Interviewer: The target is a CBS domain-containing protein from Halobacteria, with this sequence: MPVGDLATEDVVTVDPSTTIKEIAQQFSSEGVGSVVVVEDGEPRGIVTDREIALAVGEHDDISEMTAEDVMAENPETINQNEEGFAVAKKLGEAKVRRLPVVDDDGKLVGIVTLDDVVATVGEEMTSIADVIESQSPGYSA

The starting minibinder is: GEEEELLREIRKLSDVLKYISDHEDMSKGSDDEFYDVLFLFFKSRDLFAKFARFYLKHNSKELKEMMKVFIRNFRAFIREMLRSIDSRDFKY

Structure prediction before any mutation:
């Protein structure tokens, strides 16, 4: 299963100069907990609600702070054509919950999360198990 | 033979998945320990595919019981894994 099948293509993005107020508004309006910071189509960082909460605790005035001020810089990425098991390896090496997905030119095309990988594979195996159980000999007619 | 080794691996993996589900709090502990468990998750997938093919070919009562136990333990493992992901503090 290629990584592209596990990824969410409707990833929310912002520019490096986007204020953290604007990012928090996007969390609310888009129903997401993270955004990818993009420059020239390439991922430069990730901002989660965690980074914003930390900034609030660390600074007296956050009104002018931007994505590039708070973002996790230069995130690990994964190519959309890599095999799905590579996601687990990259998540483990980077020790993160999510990875931006890029094409061969390094342009952002989606995001894959550990949650979605586990849920998708779990659903797949459950569906296979249900088919197997329905076809098993025994007391079925 | 290869068939006996497959069944041994399935039983061993099934027991490990159950143990982790019953006794481990995967939301705690080191990142290395958490990601070791994640790799076990992917090993489970590959091994299950082999076992399913073997089961469909031979289809005995013993294999049916092994399949039921494995699936039950795997579902418990998935549930714990998802709970742990929600609970752990990731950088991103």
């Amino acid at each position: 299963m290629p990584v592209g099948d596990l990824a969410t293509e409707d990833v929310v993005t912002v520019d490096p100069s986007t204020t953290i107020k604007e990012i928090a508004q996007q969390f609310s309006s888009e129903g997401v907990g993270s955004v990818v910071v993009v420059e020239d189509g390439e991922p430069r960082g990730i901002v989660t609600d965690r980074e914003i909460a930390l900034a609030v605790g660390e600074h007296d005035d956050i009104s002018e702070m931007t994505a590039e001020d708070v973002m996790a810089e230069n995130p690990e990425t994964i190519n959309q054509n890599e095999e799905g098991f590579a996601v687990a390896k990259k998540l483990g090496e980077a020790k993160v919950r999510r990875l931006p997905v890029v094409d061969d030119d390094g342009k952002l095309v989606g995001i894959v999360t550990l949650d979605d990988v586990v849920a998708t594979v779990g659903e797949e195996m459950t569906s296979i198990a249900d088919v197997i159980e329905s076809q098993s000999p025994g007391y079925s007619a | 033979g290869e068939e006996e080794e497959l069944l041994r691996e399935i039983r061993k993996l099934s027991d490990v998945l159950k143990y982790i589900s019953d006794h481990e709090d995967m939301s705690k502990g080191s990142d290395d320990e958490f990601y070791d468990v994640l790799f076990l998750f992917f090993k489970s997938r590959d091994l299950f595919a082999k076992f399913a093919r073997f089961y469909l070919k031979h289809n005995s009562k013993e294999l049916k019981e092994m399949m039921k136990v494995f699936i039950r333990n795997f579902r418990a493992f998935i549930r714990e894994m998802l709970r742990s992901i929600d609970s752990r503090d990731f950088k991103y």

Designer: Every structure and outcome here is a computed prediction, with no laboratory measurement behind it.

Interviewer: What happens when the binder takes F34L/I85E?

Designer: Predicted binding is far weaker, and no reliable complex emerges. Binder Phe34 originally rests on target Leu114, while Ile85 lies against target Arg97, Leu114 and Asp115. Shrinking one and charging the other may strip Leu114 of cover and put like charges beside Asp115. The starting design remains our template, the best so far.

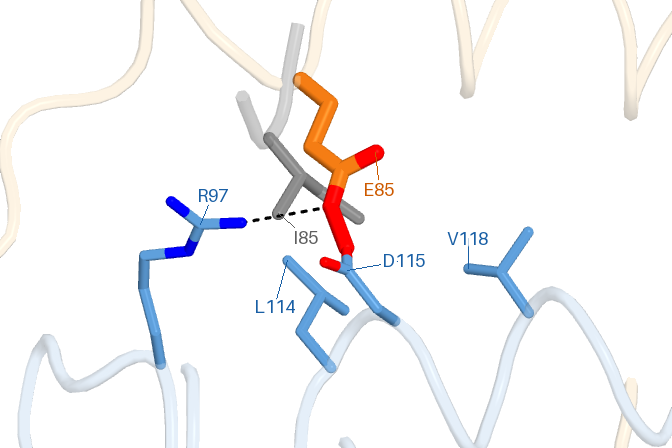
I85E beside target Arg97, Leu114, Asp115 and Val118, with the old side chain gray, the new one orange and target residues blue. Throughout, dashed lines are the polar contacts of just the one model drawn; a bond that most other predictions lack is treated as absent in the text.

Interviewer: How about F42Y/Y55K/R75Q?

Designer: Computed binding holds steady, so the template stays. Binder Tyr42 keeps the ring's contacts with target Phe85, Ala88 and Val117 and adds a hydrogen bond to the Gly84 backbone. Lys55 still touches target Ile132 but lacks the tyrosine's hydrogen bond to Ser136, and Gln75 gives up a salt bridge to target Asp130. Gains and losses may cancel, or each may matter little.

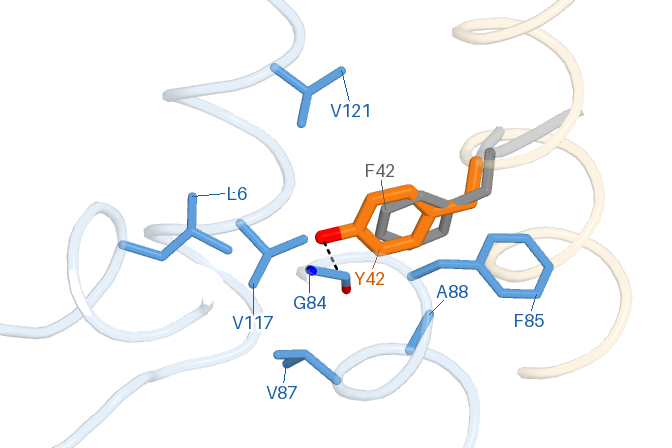
F42Y among target Gly84, Phe85, Ala88 and Val117.

Interviewer: What does F90Q/K91Y do in the binder's tail?

Designer: It weakens predicted binding and leaves the placement uncertain. Binder Phe90 normally covers target Val96, Arg97 and Leu114, whereas Lys91 only grazes target Arg50 and Glu51. Trading that ring for a polar amide is the likelier cause, though the mutations aren't separated here.

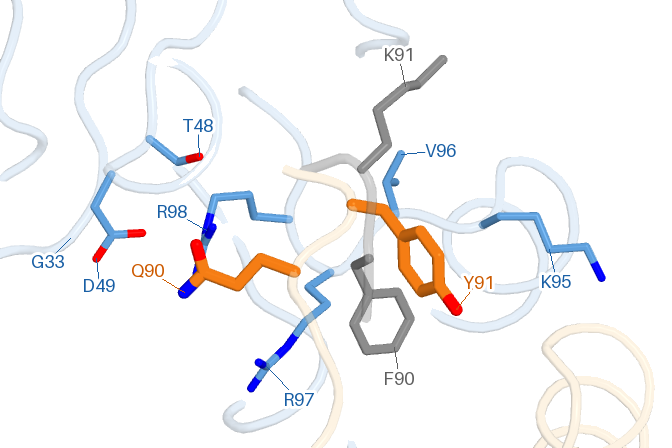
F90Q/K91Y near target Lys95, Val96, Arg97 and Arg98.

Interviewer: And F34V/I85E/D86Q?

Designer: Computed binding drops sharply, with no trustworthy arrangement of the chains. Again the binder has a smaller residue at 34 and a glutamate at 85, both facing target Leu114 in the template. Gln86 also removes the charge that pairs with target Arg97. Any relief from taking Asp86 away from target Asp115 is apparently insufficient.

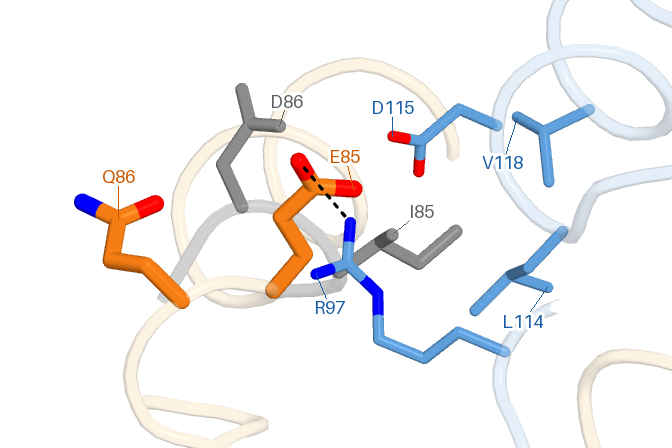
I85E/D86Q with target Arg97, Leu114, Asp115 and Val118.

Interviewer: Where does Y35H/F42Y leave us?

Designer: With about the same predicted binding and the same template. Binder Tyr35 touches target Leu91, Gly92 and Lys95 and hydrogen bonds to the Val96 backbone; the smaller histidine retains only Gly92. The salt bridge from binder Asp32 to target Lys95 disappears too. New hydrogen bonds to the target backbone, from Tyr42 to Gly84 and from Lys64 to Ile132, may compensate.

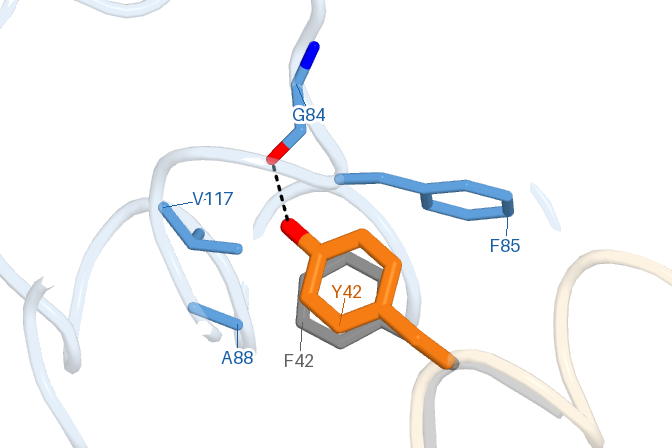
F42Y beside target Gly84, Phe85, Ala88 and Val117.

Interviewer: What comes of S44A/L56Q/K68R?

Designer: Predicted binding is stronger, and this mutant becomes the template. Binder Lys68 has no lasting partner, but arginine, with its longer reach and broad charged tip, forms a salt bridge with target Glu133. Binder Phe39 also picks up target Phe85. Neither Ala44 nor Gln56 contacts the target consistently, although alanine could favor the helix and glutamine could suit an exposed site. The bridge is the most visible explanation, but credit belongs to the set.

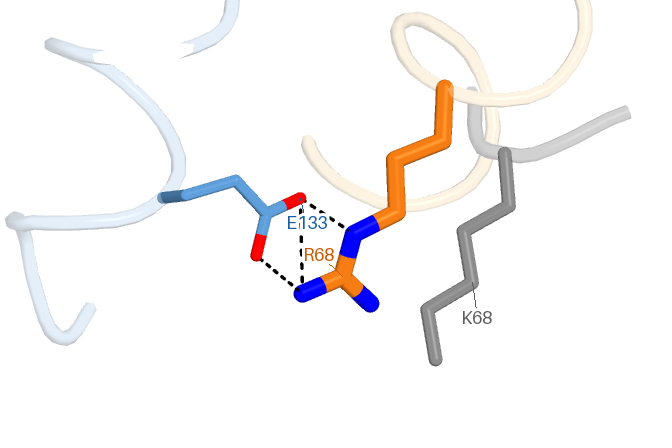
K68R next to target Glu133.

Interviewer: What about F48L alone?

Designer: There is little change in computed binding, and it isn't carried forward. Binder Leu48 meets target Met125 and Ile128 just as phenylalanine does, and binder Ala52 also settles against Ile128. This helical surface seems to accept a nonpolar side chain without needing a ring.

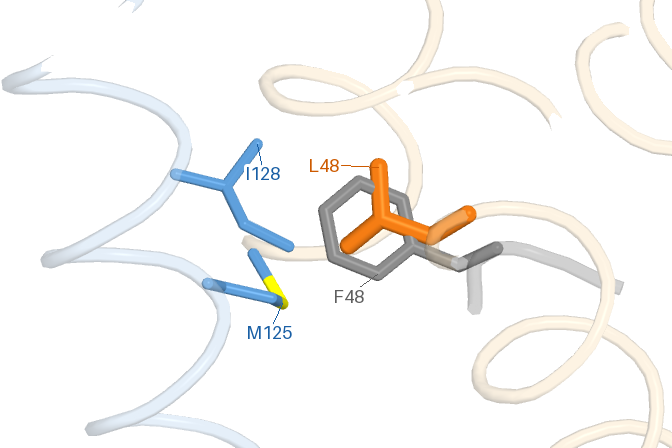
F48L against target Met125 and Ile128.

Interviewer: And I71V, on the binder's third helix?

Designer: Predicted binding stays level, so Ile71 remains. Valine preserves the contact with target Ala129 and also touches Met125. Both side chains are branched and nonpolar, and the missing carbon seems to matter little.

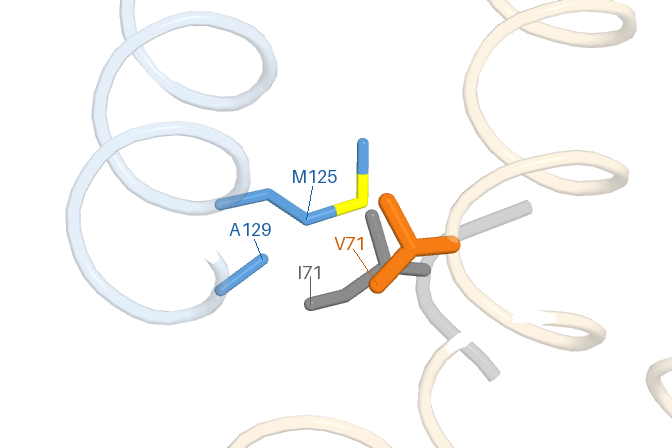
I71V with target Met125 and Ala129.

Interviewer: How does F41R/F42W fare?

Designer: Computed binding goes down. Binder Phe41 lies on target Val118 and Val121; arginine keeps Val121, loses Val118 and hydrogen bonds to the Val117 backbone. Trp42 holds on to target Gly84 and Phe85 but loses Ala88 and Val117. Farther away, the salt bridge between binder Asp89 and target Arg50 breaks. A charge among valines, an oversized ring, or both could be responsible.

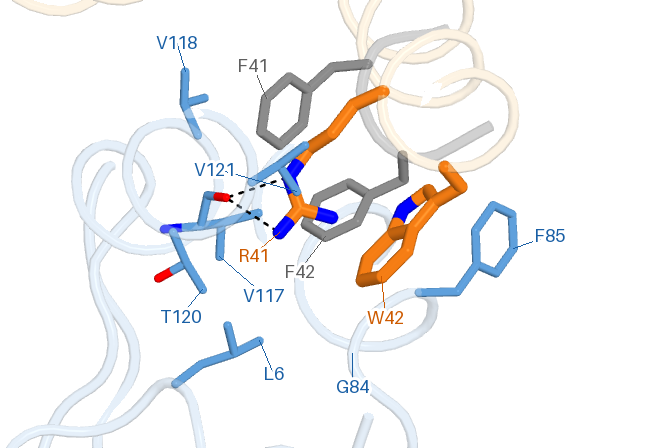
F41R/F42W near target Gly84, Phe85, Val117, Val118 and Val121.

Interviewer: What is the effect of Y35E?

Designer: Essentially none on predicted binding, and the template stands. In this template, binder Tyr35 packs only against target Gly92, so there may be little to lose. Glutamate keeps that contact and adds target Lys89, but it sits near the like charge of Glu93, and binder Asp32 loses its bridge to target Lys95.

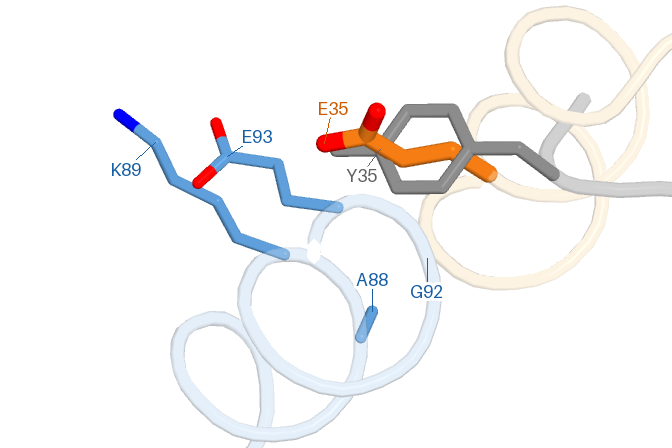
Y35E beside target Lys89, Gly92 and Glu93.

Interviewer: And Y35F/I71F?

Designer: Computed binding goes up, and both mutations join the template. Without the hydroxyl, the binder's ring at 35 reaches beyond target Gly92 to Leu91, Lys95 and Leu114. Phe71 spreads over target Met125, Thr126 and Ala129, where isoleucine meets only Ala129. Binder Phe39 slips off target Phe85, and Phe90 off Leu114, but broader nonpolar coverage plausibly outweighs that. Either new ring could account for the gain.

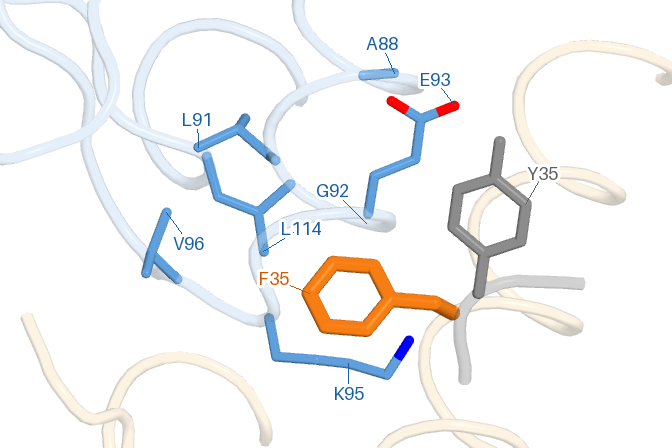
Y35F among target Leu91, Gly92, Lys95 and Leu114.

Interviewer: What do the predictions say for F48Y/I85R?

Designer: Binding is predicted to be much weaker. Binder Tyr48 keeps target Met125 and Ile128 and adds Ala129. Arg85 still touches target Leu114 and forms a salt bridge with Asp115, but it brings positive charge close to target Arg97, despite a backbone hydrogen bond to that residue. Binder Phe35 loses target Leu91 and Leu114, and Tyr92 loses its backbone pairing with target Arg98. I suspect position 85, flanked by opposite charges, suits neither sign, though it never changes alone.

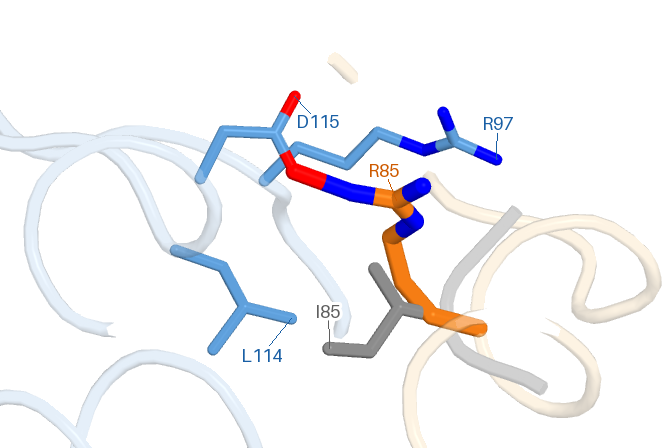
I85R near target Arg97, Leu114 and Asp115, with the old binder laid onto the new pose.

Interviewer: What happens with F41M?

Designer: It strengthens predicted binding and enters the template. Binder Met41 touches the same target residues as phenylalanine, Val118 and Val121, so its own contacts don't explain the gain. Elsewhere, binder Phe42 reaches target Val121, Ala52 reaches Ile132, and Phe70 reaches Met125. Perhaps a flexible side chain that is still nonpolar lets the helices settle together more closely.

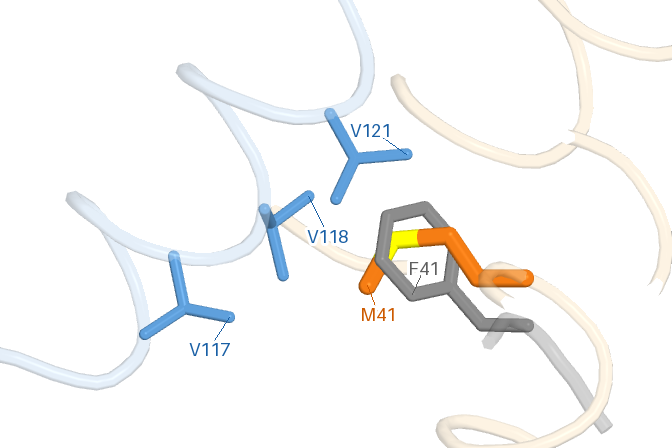
F41M against target Val117, Val118 and Val121.

Interviewer: And F90Y?

Designer: Predicted binding is weaker. In the current template, binder Phe90 lies on target Val96, Arg97 and, once again, Leu114; tyrosine loses Leu114. Binder Phe35 also lets go of target Leu91 and Leu114, while the salt bridge to target Lys95 passes from binder Asp32 to Asp31. The added hydroxyl appears to disturb the packing around Leu114.

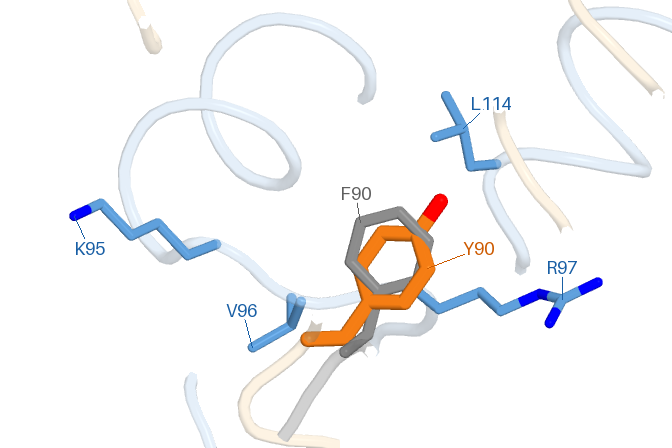
F90Y with target Lys95, Val96, Arg97 and Leu114.

Interviewer: What about the pair D31R/F90Y?

Designer: Computed binding falls steeply, and the binder has no dependable position. Binder Asp31 sits against target Lys95 and bridges to it when F90Y is made alone. Arginine would turn that attraction into repulsion, which may explain why the pair does even worse.

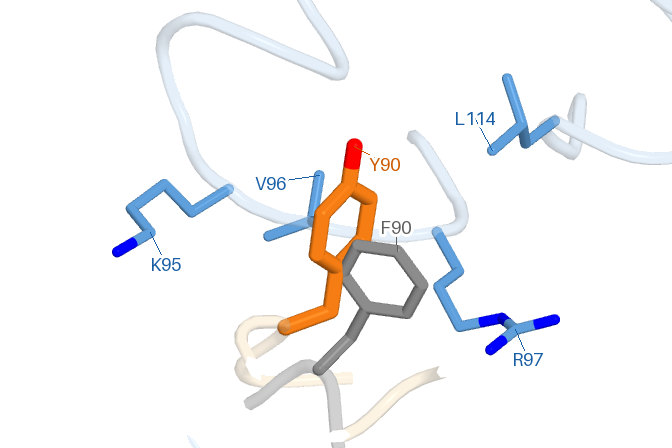
F90Y near target Lys95, Val96, Arg97 and Leu114.

Interviewer: How does R45G/F48L turn out?

Designer: Down goes computed binding. Binder Arg45 lays its long stem across target Val121 and Met125 and pairs its charge with Glu124. Glycine merely brushes Met125 and may also loosen the helix. Leu48 keeps target Met125 and Ile128 but misses Ala129, which Phe48 now reaches. Since F48L is neutral in an earlier template, losing the arginine is the more probable cause.

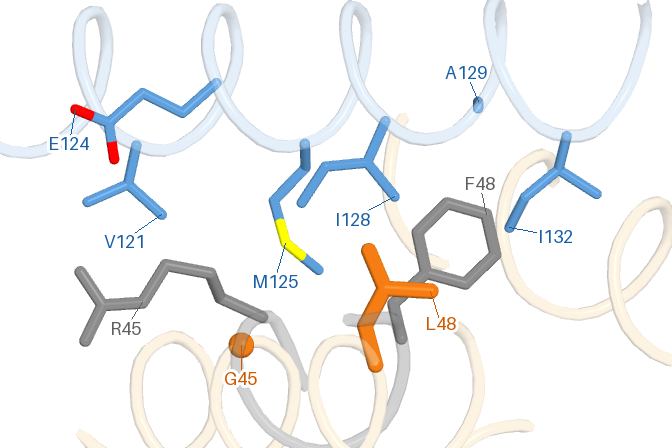
R45G/F48L beside target Val121, Glu124, Met125, Ile128 and Ala129.

Interviewer: And D31N/D89E/F90L?

Designer: This mutant is predicted to bind more weakly. Binder Asn31 only skims target Lys95, and Glu89, despite keeping its charge, loses the salt bridge to target Arg50. Leu90 touches target Lys95, Val96 and Arg97 but falls short of Leu114. New packing elsewhere, including binder Leu38 on target Ala88, doesn't seem to repay these losses.

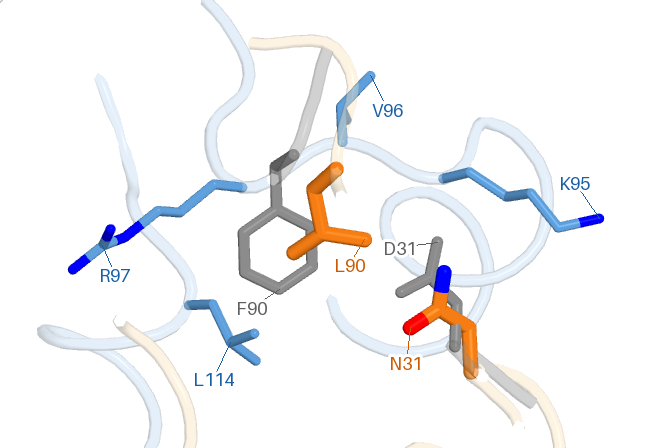
D31N/F90L near target Lys95, Val96, Arg97 and Leu114.

Interviewer: Which design is best overall?

Designer: The template carrying Y35F/F41M/S44A/L56Q/K68R/I71F. Its predicted binding is far stronger than the starting design's, and its interface is modelled with confidence. Its sequence is: GEEEELLREIRKLSDVLKYISDHEDMSKGSDDEFFDVLFLMFKARDLFAKFARFYQKHNSKELKEMMRVFFRNFRAFIREMLRSIDSRDFKY

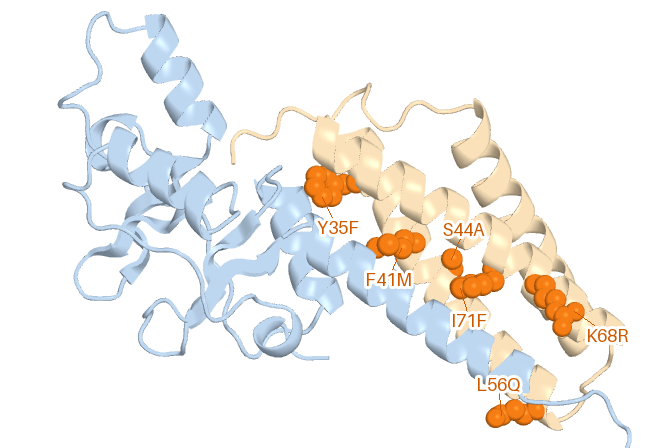
The final complex, with the target pale blue, the binder pale orange and side chains that differ from the start as orange spheres.

Interviewer: So what does this target want from a binder?

Designer: The predictions favor nonpolar cover for its helices. Around target Leu114, that means binder Phe35, Leu38, Ile85 and Phe90, with Phe90 preferred over tyrosine. Binder Phe39 and Phe42 cover target Phe85 and Ala88, and flexible Met41 suits Val118 and Val121. Along target Met125 to Ala129, the best design uses Phe48 and Phe71, though leucine and valine, respectively, are tolerated in an earlier template. At the tail, binder Tyr92 pairs its backbone with target Arg97 and Arg98.

Around that core, the predictions favor matched charges: binder Asp31 and Asp32 by target Lys95, Arg45 with Glu124, Arg68 with Glu133, Asp86 with Arg97, and Asp89 with Arg50.

Judging mostly from combined mutations, they argue against charge at binder positions 41 and 85, smaller residues at 34, tryptophan at 42, glycine at 45, a positive residue facing target Lys95, and polar groups at 90. A new salt bridge seems a poor trade if it disrupts the nonpolar packing.